A tryptophan in a loop sits beside the largely helical site considered here, on the threonyl-tRNA synthetase editing domain-containing protein from Sulfobacillus thermosulfidooxidans. The binder is an 82-residue minibinder that faces it with helices 1 and 4. Structures and binding changes alike come from a prediction model's assessment of each interface, and none is measured.

Target sequence: MSCVLSSCFSIIPKRRNKIWGIVADKENVTVKALYFYTQAFSALPALPAIRSASEKPRAISVKDATVIYLALEQGDTDQSVSGCLLDFIRERRRNGLPVVIHSFNHLSDCPMPLNPAKKLYERLPQQLVATGIEHILSTTFGWIYEISMTDVGERGSKGRILCAQIAERPSR

Starting binder: GKLTDKEKEGAAMDLIGLIDQPDIEFDELKERIKASFKENVKDPEKAEELMKKADEIIDSLKDAEDGHDKIPSAMYKLIAQN

Backbone model:
């Protein structure tokens, strides 16, 4: 029996992601993120947005950073998020430059519940360092930030990070 | 010698997958971490070195207050430093 012909050639996508005007196959889990290559990035904590927000939020001021706005969605795992961000950073040869992760749940139609999202987000910097990223920073989850950014103004210097299901990651 | 980026990635991603298992016991977690080093690290002598260091670190955490919560952080540090 040919299992490939009946399911692989459906012309109708099973589900669409509507927020960013992109279409994603629901069979492929994706991470919702935007990236910006910046000359300068400043993030100053302004207001706590959740009751469990840390009492000592981080301020960030950095040059030459790749800034990643990340939404954590239902179904995201440490492995899917860290793997996606790592693949992006390495493919763009940015692992030696500063990386800033910023939580921005407005990207998502289907956000992860608050407590699991906070915990996953807080583990990401150490996980990415363990994969070989040299300089990683993050804004504090649950804070509204005043943000100033000067991007590099080059072709390809900003866009989406989409981590569709890929048949093979590079083997270990 | 130092781990390559590929070796670090493999070991770190295996560890990240393991922390999604909320009821894994100390001894099983230790053995899975050691197996990951053996699988991902090409140089057998380096793999054995890391397996021994993981043994020592995890065993010392077994006796500590909140030691089980510290295993992921300690292993991430071990990978990153090698």

Each trial makes replacements in the reference, meaning the best binder so far.

## Trial 1: D5L

Binder D5, on helix 1, lies against target R90 and forms a salt bridge with it. Carrying D5L, the binder is probably stronger than the starting design. The leucine rests on target G132 instead, and a nonpolar side chain may suit the exposed backbone of a glycine. D5L is kept.

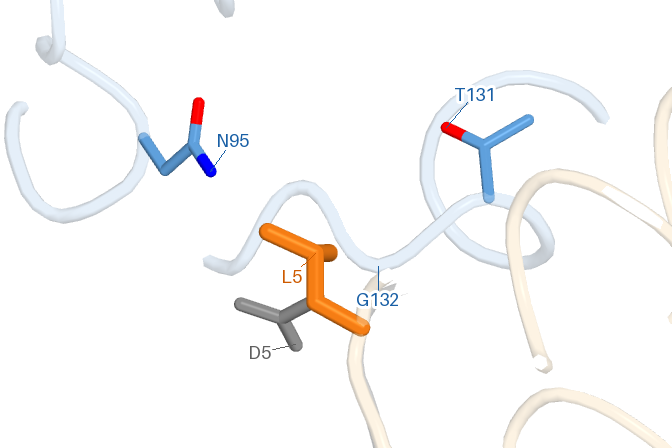
D5L near target N95, T131 and G132, with the old binder overlaid on the new pose, the old side chain gray, the new one orange and target residues blue. Dashes in these pictures mark polar contacts in a single prediction; a bond that most other predictions lack is treated as absent in the text.

## Trial 2: D14N

Binder D14, on helix 1, pairs with target R172 in the starting design but has no stable partner in the reference. Introducing D14N sharply decreases predicted affinity. The model cannot place the variant reliably, and the contacts offer no explanation. The reference stands.

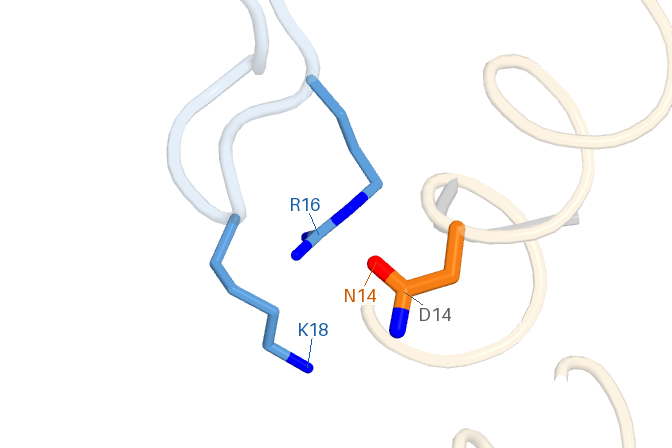
D14N overlaid on the earlier pose, with target R16 and K18.

## Trial 3: R32K+H68N

Neither binder R32 (helix 2) nor H68 (helix 4) touches the target consistently. R32K+H68N gives a much better predicted binder. The new residues also stay clear, but binder D20 now nestles against target D78 and hydrogen bonds to its backbone. The effect is presumably indirect and cannot be assigned to either replacement. Both are kept.

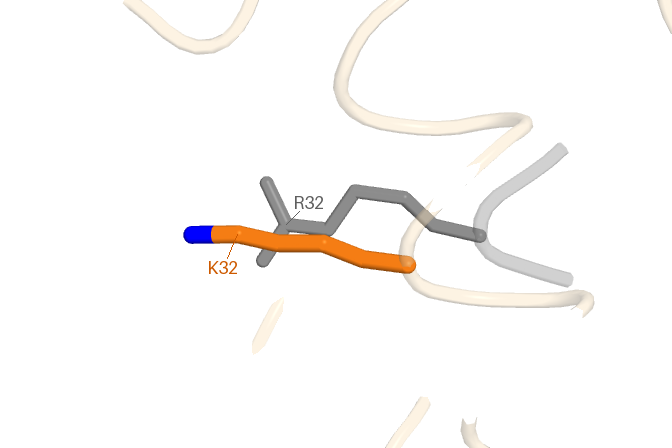
R32K, with no target residue near enough to draw.

## Trial 4: D14N+I19Q+D27N

In this reference, binder D14 again forms its salt bridge with target R172. I19 (helix 1) and D27 (helix 2) have no lasting contacts. Judged against the reference, D14N+I19Q+D27N confers improved predicted binding.

Binder Q19 leans on target R123 and hydrogen bonds to target Q127, while N14 and N27 have no partners. Binder I16 also gains target S82, and binder E9 stops packing against target R90. Glutamine's long, polar side chain is a plausible source of the gain, though it is not tested alone. All three carry forward, including D14N, whose earlier penalty seems to depend on context.

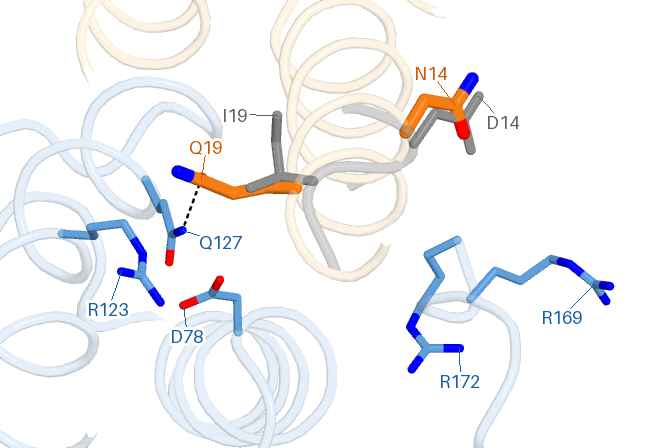
I19Q and D14N, with target D78, R123, Q127, R169 and R172.

## Trial 5: M13K+D20E+S73T

On helix 1, binder M13 covers target G83 and L86. Binder D20 sits against target T77 and D78 and hydrogen bonds to the backbone of D78 and Q79, despite sharing D78's charge. Binder S73, on helix 4, hydrogen bonds to target Q126. Predicted binding under M13K+D20E+S73T is severely impaired.

Binder K13 only grazes target L86, E20 retains the backbone bonds, and T73 keeps a bond to target Q126 but loses the backbone one. Binder L5, E9 and I16 lose contact with target R90, T131 and S82, respectively. A charge beside the leucine or a longer acid at position 20 could be responsible, as could the threonine. None is kept.

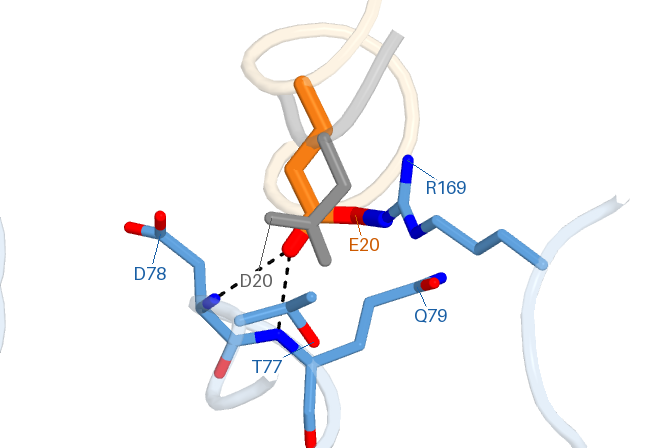
D20E, with target T77, D78, Q79 and R169.

## Trial 6: M13Q+K77E

Binder M13 lies over target G83 and L86, and binder K77, on helix 4, just brushes target Q126. By the model's reckoning, M13Q+K77E binds about as well as the reference.

Binder Q13 hardly reaches target L86 and E77 has no partner. Binder L5, E9 and I16 lose the same contacts as in trial 5, so those losses alone seem insufficient to explain that result. Here they may be offset by binder D69 forming a salt bridge with target R123, and binder Q19 reaching target D78. The reference is unchanged.

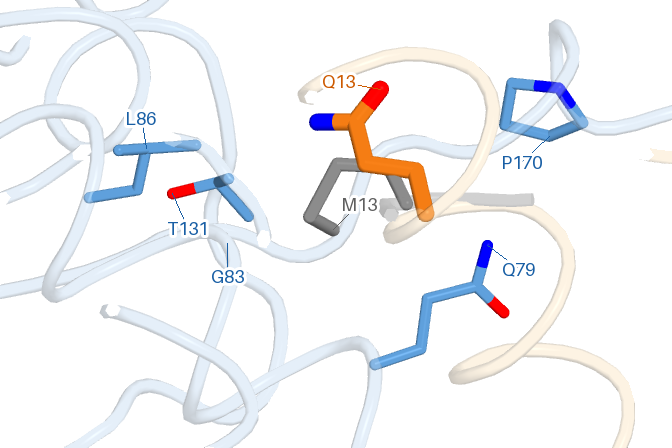
M13Q, with target Q79, G83, L86, T131 and P170.

## Trial 7: A12G+D20L

Binder A12, on helix 1, tucks against target A130 and T131, while D20 bonds to the target backbone at D78 and Q79. Carrying A12G+D20L, the binder is probably far weaker than the reference. No reliable pose emerges. Glycine removes a packing methyl and tends to loosen helices, and leucine's side chain cannot hydrogen bond, so either could be at fault. Both are dropped.

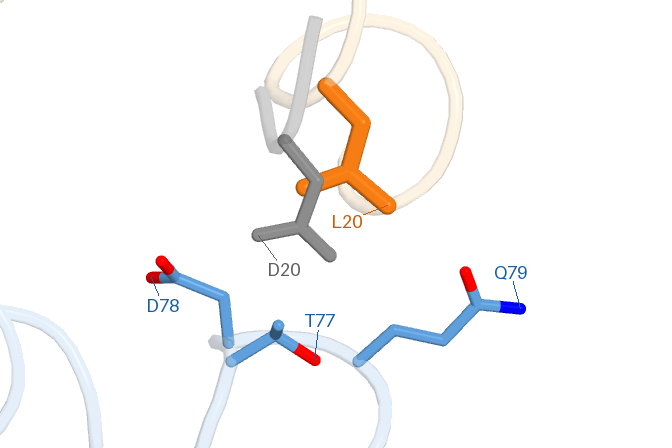
D20L, with target T77, D78 and Q79.

## Trial 8: K53E+P72L

Binder K53 (helix 3) and P72 (helix 4) have no regular contact with the target. Introducing K53E+P72L increases predicted affinity.

Neither new residue joins the interface. Binder Q19 gains target D78 but gives up its bond to target Q127, and binder L5 leaves target R90. These shifts do not readily explain the gain. Removing proline might steady helix 4 next to S73, but the charge reversal could also contribute. Both replacements enter the reference.

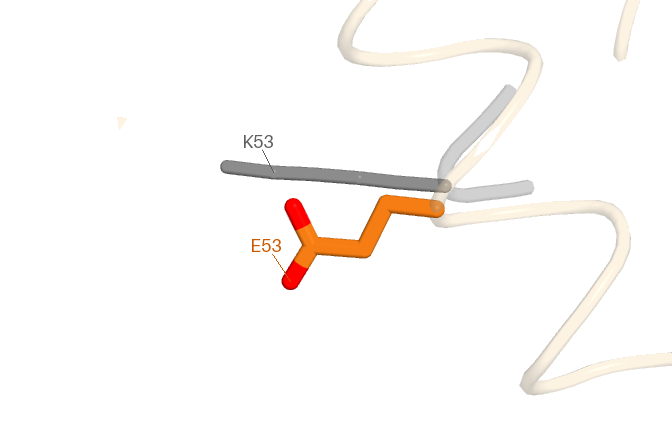
K53E, with no target residue within drawing range.

## Trial 9: L18K+D20E

Binder L18, on helix 1, has no consistent target partner, whereas D20 engages target T77, D78 and Q79. L18K+D20E makes a much worse predicted binder.

Binder K18 finds no partner, and E20 preserves the backbone bonds. Binder Q19 trades target R123 for a bond to target Q127, binder Y76 loses its own bond to Q127, and binder L5 regains target R90. D20E now appears in two large losses, suggesting that its extra length disturbs the fit, although lysine could also unsettle helix 1. Neither is kept.

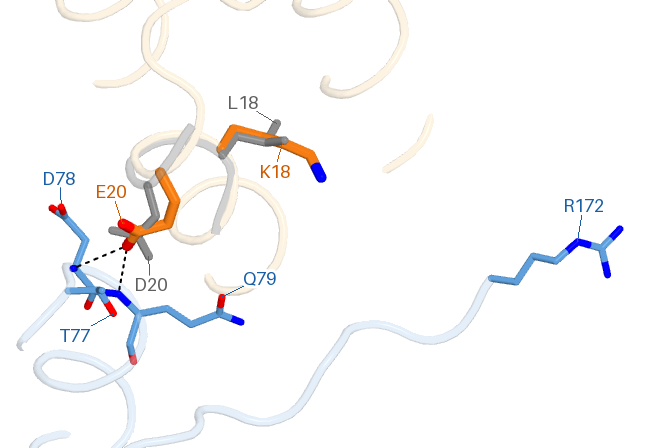
D20E and L18K, with target T77, D78, Q79 and R172.

## Trial 10: K8R+E9K+I16K

All three positions are on binder helix 1. K8 skims target A130, T131 and G132. E9 lies against target W20 and L86 and forms a salt bridge with target R90. I16 fits among target D78, Q79, S82 and Q127. Judged against the reference, K8R+E9K+I16K confers greatly diminished predicted binding.

The model finds no convincing pose. Likely causes are a positive charge facing target R90 and a lysine in the space filled by isoleucine, but they cannot be separated. The reference stays.

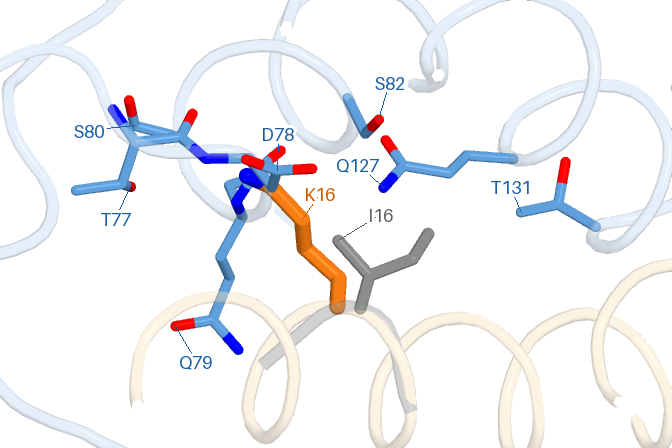
I16K overlaid on the earlier pose, with target T77, D78, Q79, S80, S82, Q127 and T131.

## Trial 11: K8Q

Binder K8 makes only glancing contact with target A130 through G132. Predicted binding under K8Q is essentially preserved. The glutamine settles against target A130 and T131 and hydrogen bonds to the A130 backbone, while binder I79 loses its contact with A130. The gain and loss may cancel, and K8Q is not adopted.

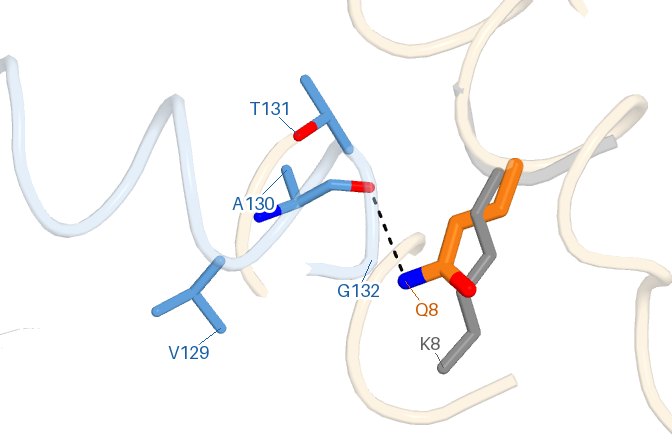
K8Q, with target V129, A130, T131 and G132.

## Trial 12: A12G+L18V

Binder A12 rests on target A130 and T131, and L18 stays out of the interface. By the model's reckoning, A12G+L18V is a much weaker binder than the reference. Its placement is uncertain. A12G is shared with trial 7, which points to the alanine's methyl or its helix preference, though valine also suits helices less well than leucine. Both are discarded.

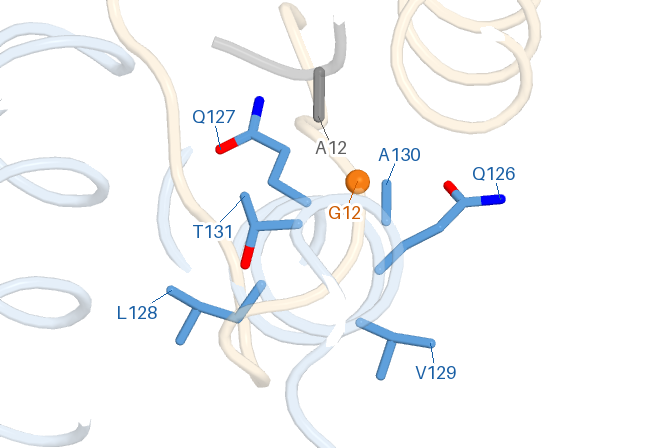
A12G overlaid on the earlier pose, with target Q126 through T131.

## Trial 13: K8L+D20Y

Binder K8 sits lightly by target A130 through G132, and D20 holds the target backbone at D78 and Q79. Carrying K8L+D20Y, the binder is probably much weaker than the reference. There is no dependable pose to inspect. Position 8 tolerates glutamine, so suspicion falls more on putting a bulky ring in place of the small acid, though leucine is not cleared. The reference holds.

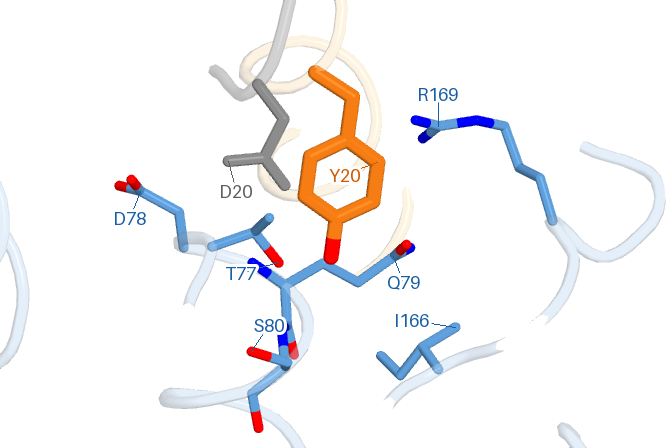
D20Y overlaid on the earlier pose, with target T77, D78, Q79, S80, I166 and R169.

## Trial 14: E39K

Binder E39, on helix 2, makes no sustained contact with the target. Introducing E39K leaves predicted affinity about the same. The lysine is equally unengaged, and binder M13 picks up target G83. Charge seems to matter little at this position, and E39K is not carried forward.

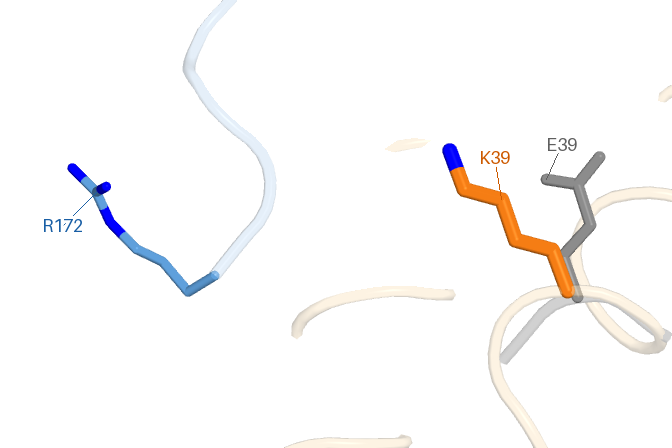
E39K, with target R172.

## Trial 15: Q21I+Y76F+A80Y

Binder Q21 sits in a loop without a target partner. On helix 4, Y76 lies across target Q126, Q127 and A130 and hydrogen bonds to Q127, while A80 just reaches target V129 and A130. Q21I+Y76F+A80Y yields a far worse predicted binder.

The model cannot settle on a pose. Phenylalanine lacks tyrosine's hydrogen-bonding hydroxyl, and a ring at position 80 may crowd the target helix, but no replacement is isolated. All three are dropped.

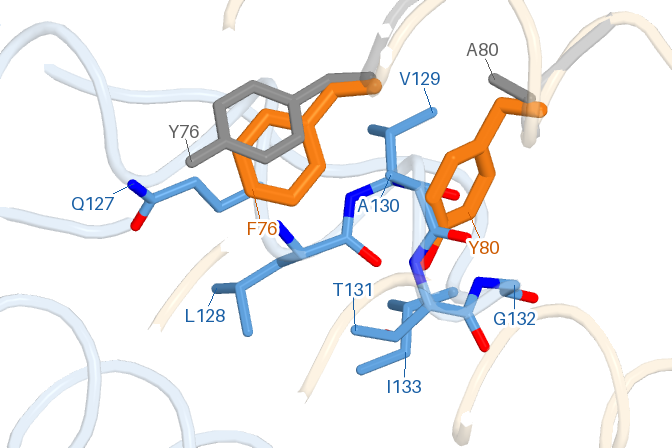
Y76F and A80Y overlaid on the earlier pose, with target Q127 through I133.

## Trial 16: L5Y+L18F+E39D

Binder L5 rests on target G132, while L18 and E39 have no steady partners. Judged against the reference, L5Y+L18F+E39D confers no appreciable change in predicted binding. Tyrosine covers the same glycine and the other two remain unengaged, so position 5 seems to have room for a ring. The reference is retained.

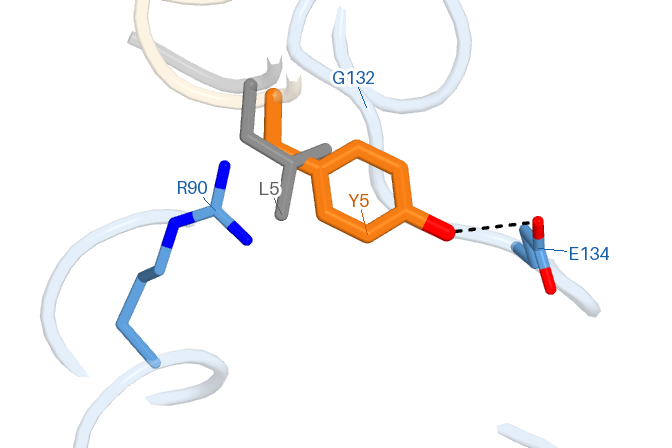
L5Y, with target R90, G132 and E134.

## Trial 17: E9M+Q19N

Binder E9 touches target W20 and L86 and pairs with target R90. Binder Q19 lies against target D78 and R123. Predicted binding under E9M+Q19N is impaired.

Methionine contacts target L86, R90 and T131, but loses W20 and the salt bridge. The shorter asparagine keeps target D78 and bonds to target Q127 without reaching R123. Binder Y76 loses its bond to Q127, and binder M13 gains target G83. The added contacts probably fail to repay the lost ones, and neither replacement is kept.

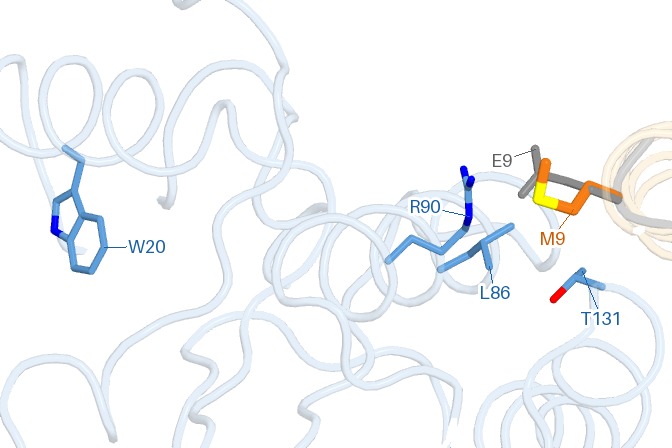
E9M, with target W20, L86, R90 and T131.

## What this target wants

The best design comes from trial 8 and carries D5L+D14N+I19Q+D27N+R32K+K53E+H68N+P72L. It is predicted to bind much better than the start, with a confidently modelled interface.

Final binder: GKLTLKEKEGAAMNLIGLQDQPDIEFNELKEKIKASFKENVKDPEKAEELMKEADEIIDSLKDAEDGNDKILSAMYKLIAQN

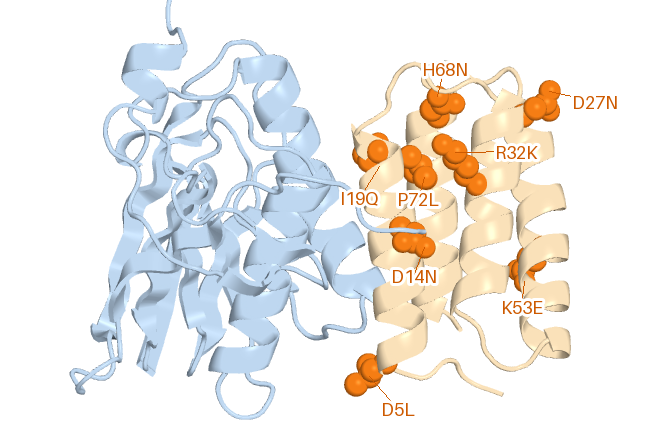
The final complex, with the target pale blue, the binder pale orange and side chains that differ from the start as orange spheres.

On binder helix 1, the predictions favor leucine at position 5 over target G132, with tyrosine tolerated. They favor glutamate at 9 beside target W20, L86 and R90, alanine at 12 against target A130 and T131, and isoleucine at 16 between the target helices. Methionine at 13 covers target W20 and L86, though glutamine appears acceptable. Glutamine at 19 reaches target D78 and R123. Aspartate at 20 bonds to the target backbone at D78 and Q79 despite the nearby like charge, and every variant that changes it fares far worse.

On binder helix 4, the favored arrangement is serine at 73 bonding to target Q126, tyrosine at 76 bonding to target Q127, and isoleucine at 79 on target A130. Replacements outside the interface also deserve attention, since they bring the largest predicted gain.

The predictions argue against glycine at binder position 12, longer or nonpolar side chains at 20, lysine at 9, 13 or 16, and losing the hydroxyl at 76 while adding bulk at 80. Each of these warnings rests on combined replacements, and those for positions 12 and 20 have the most repeated support.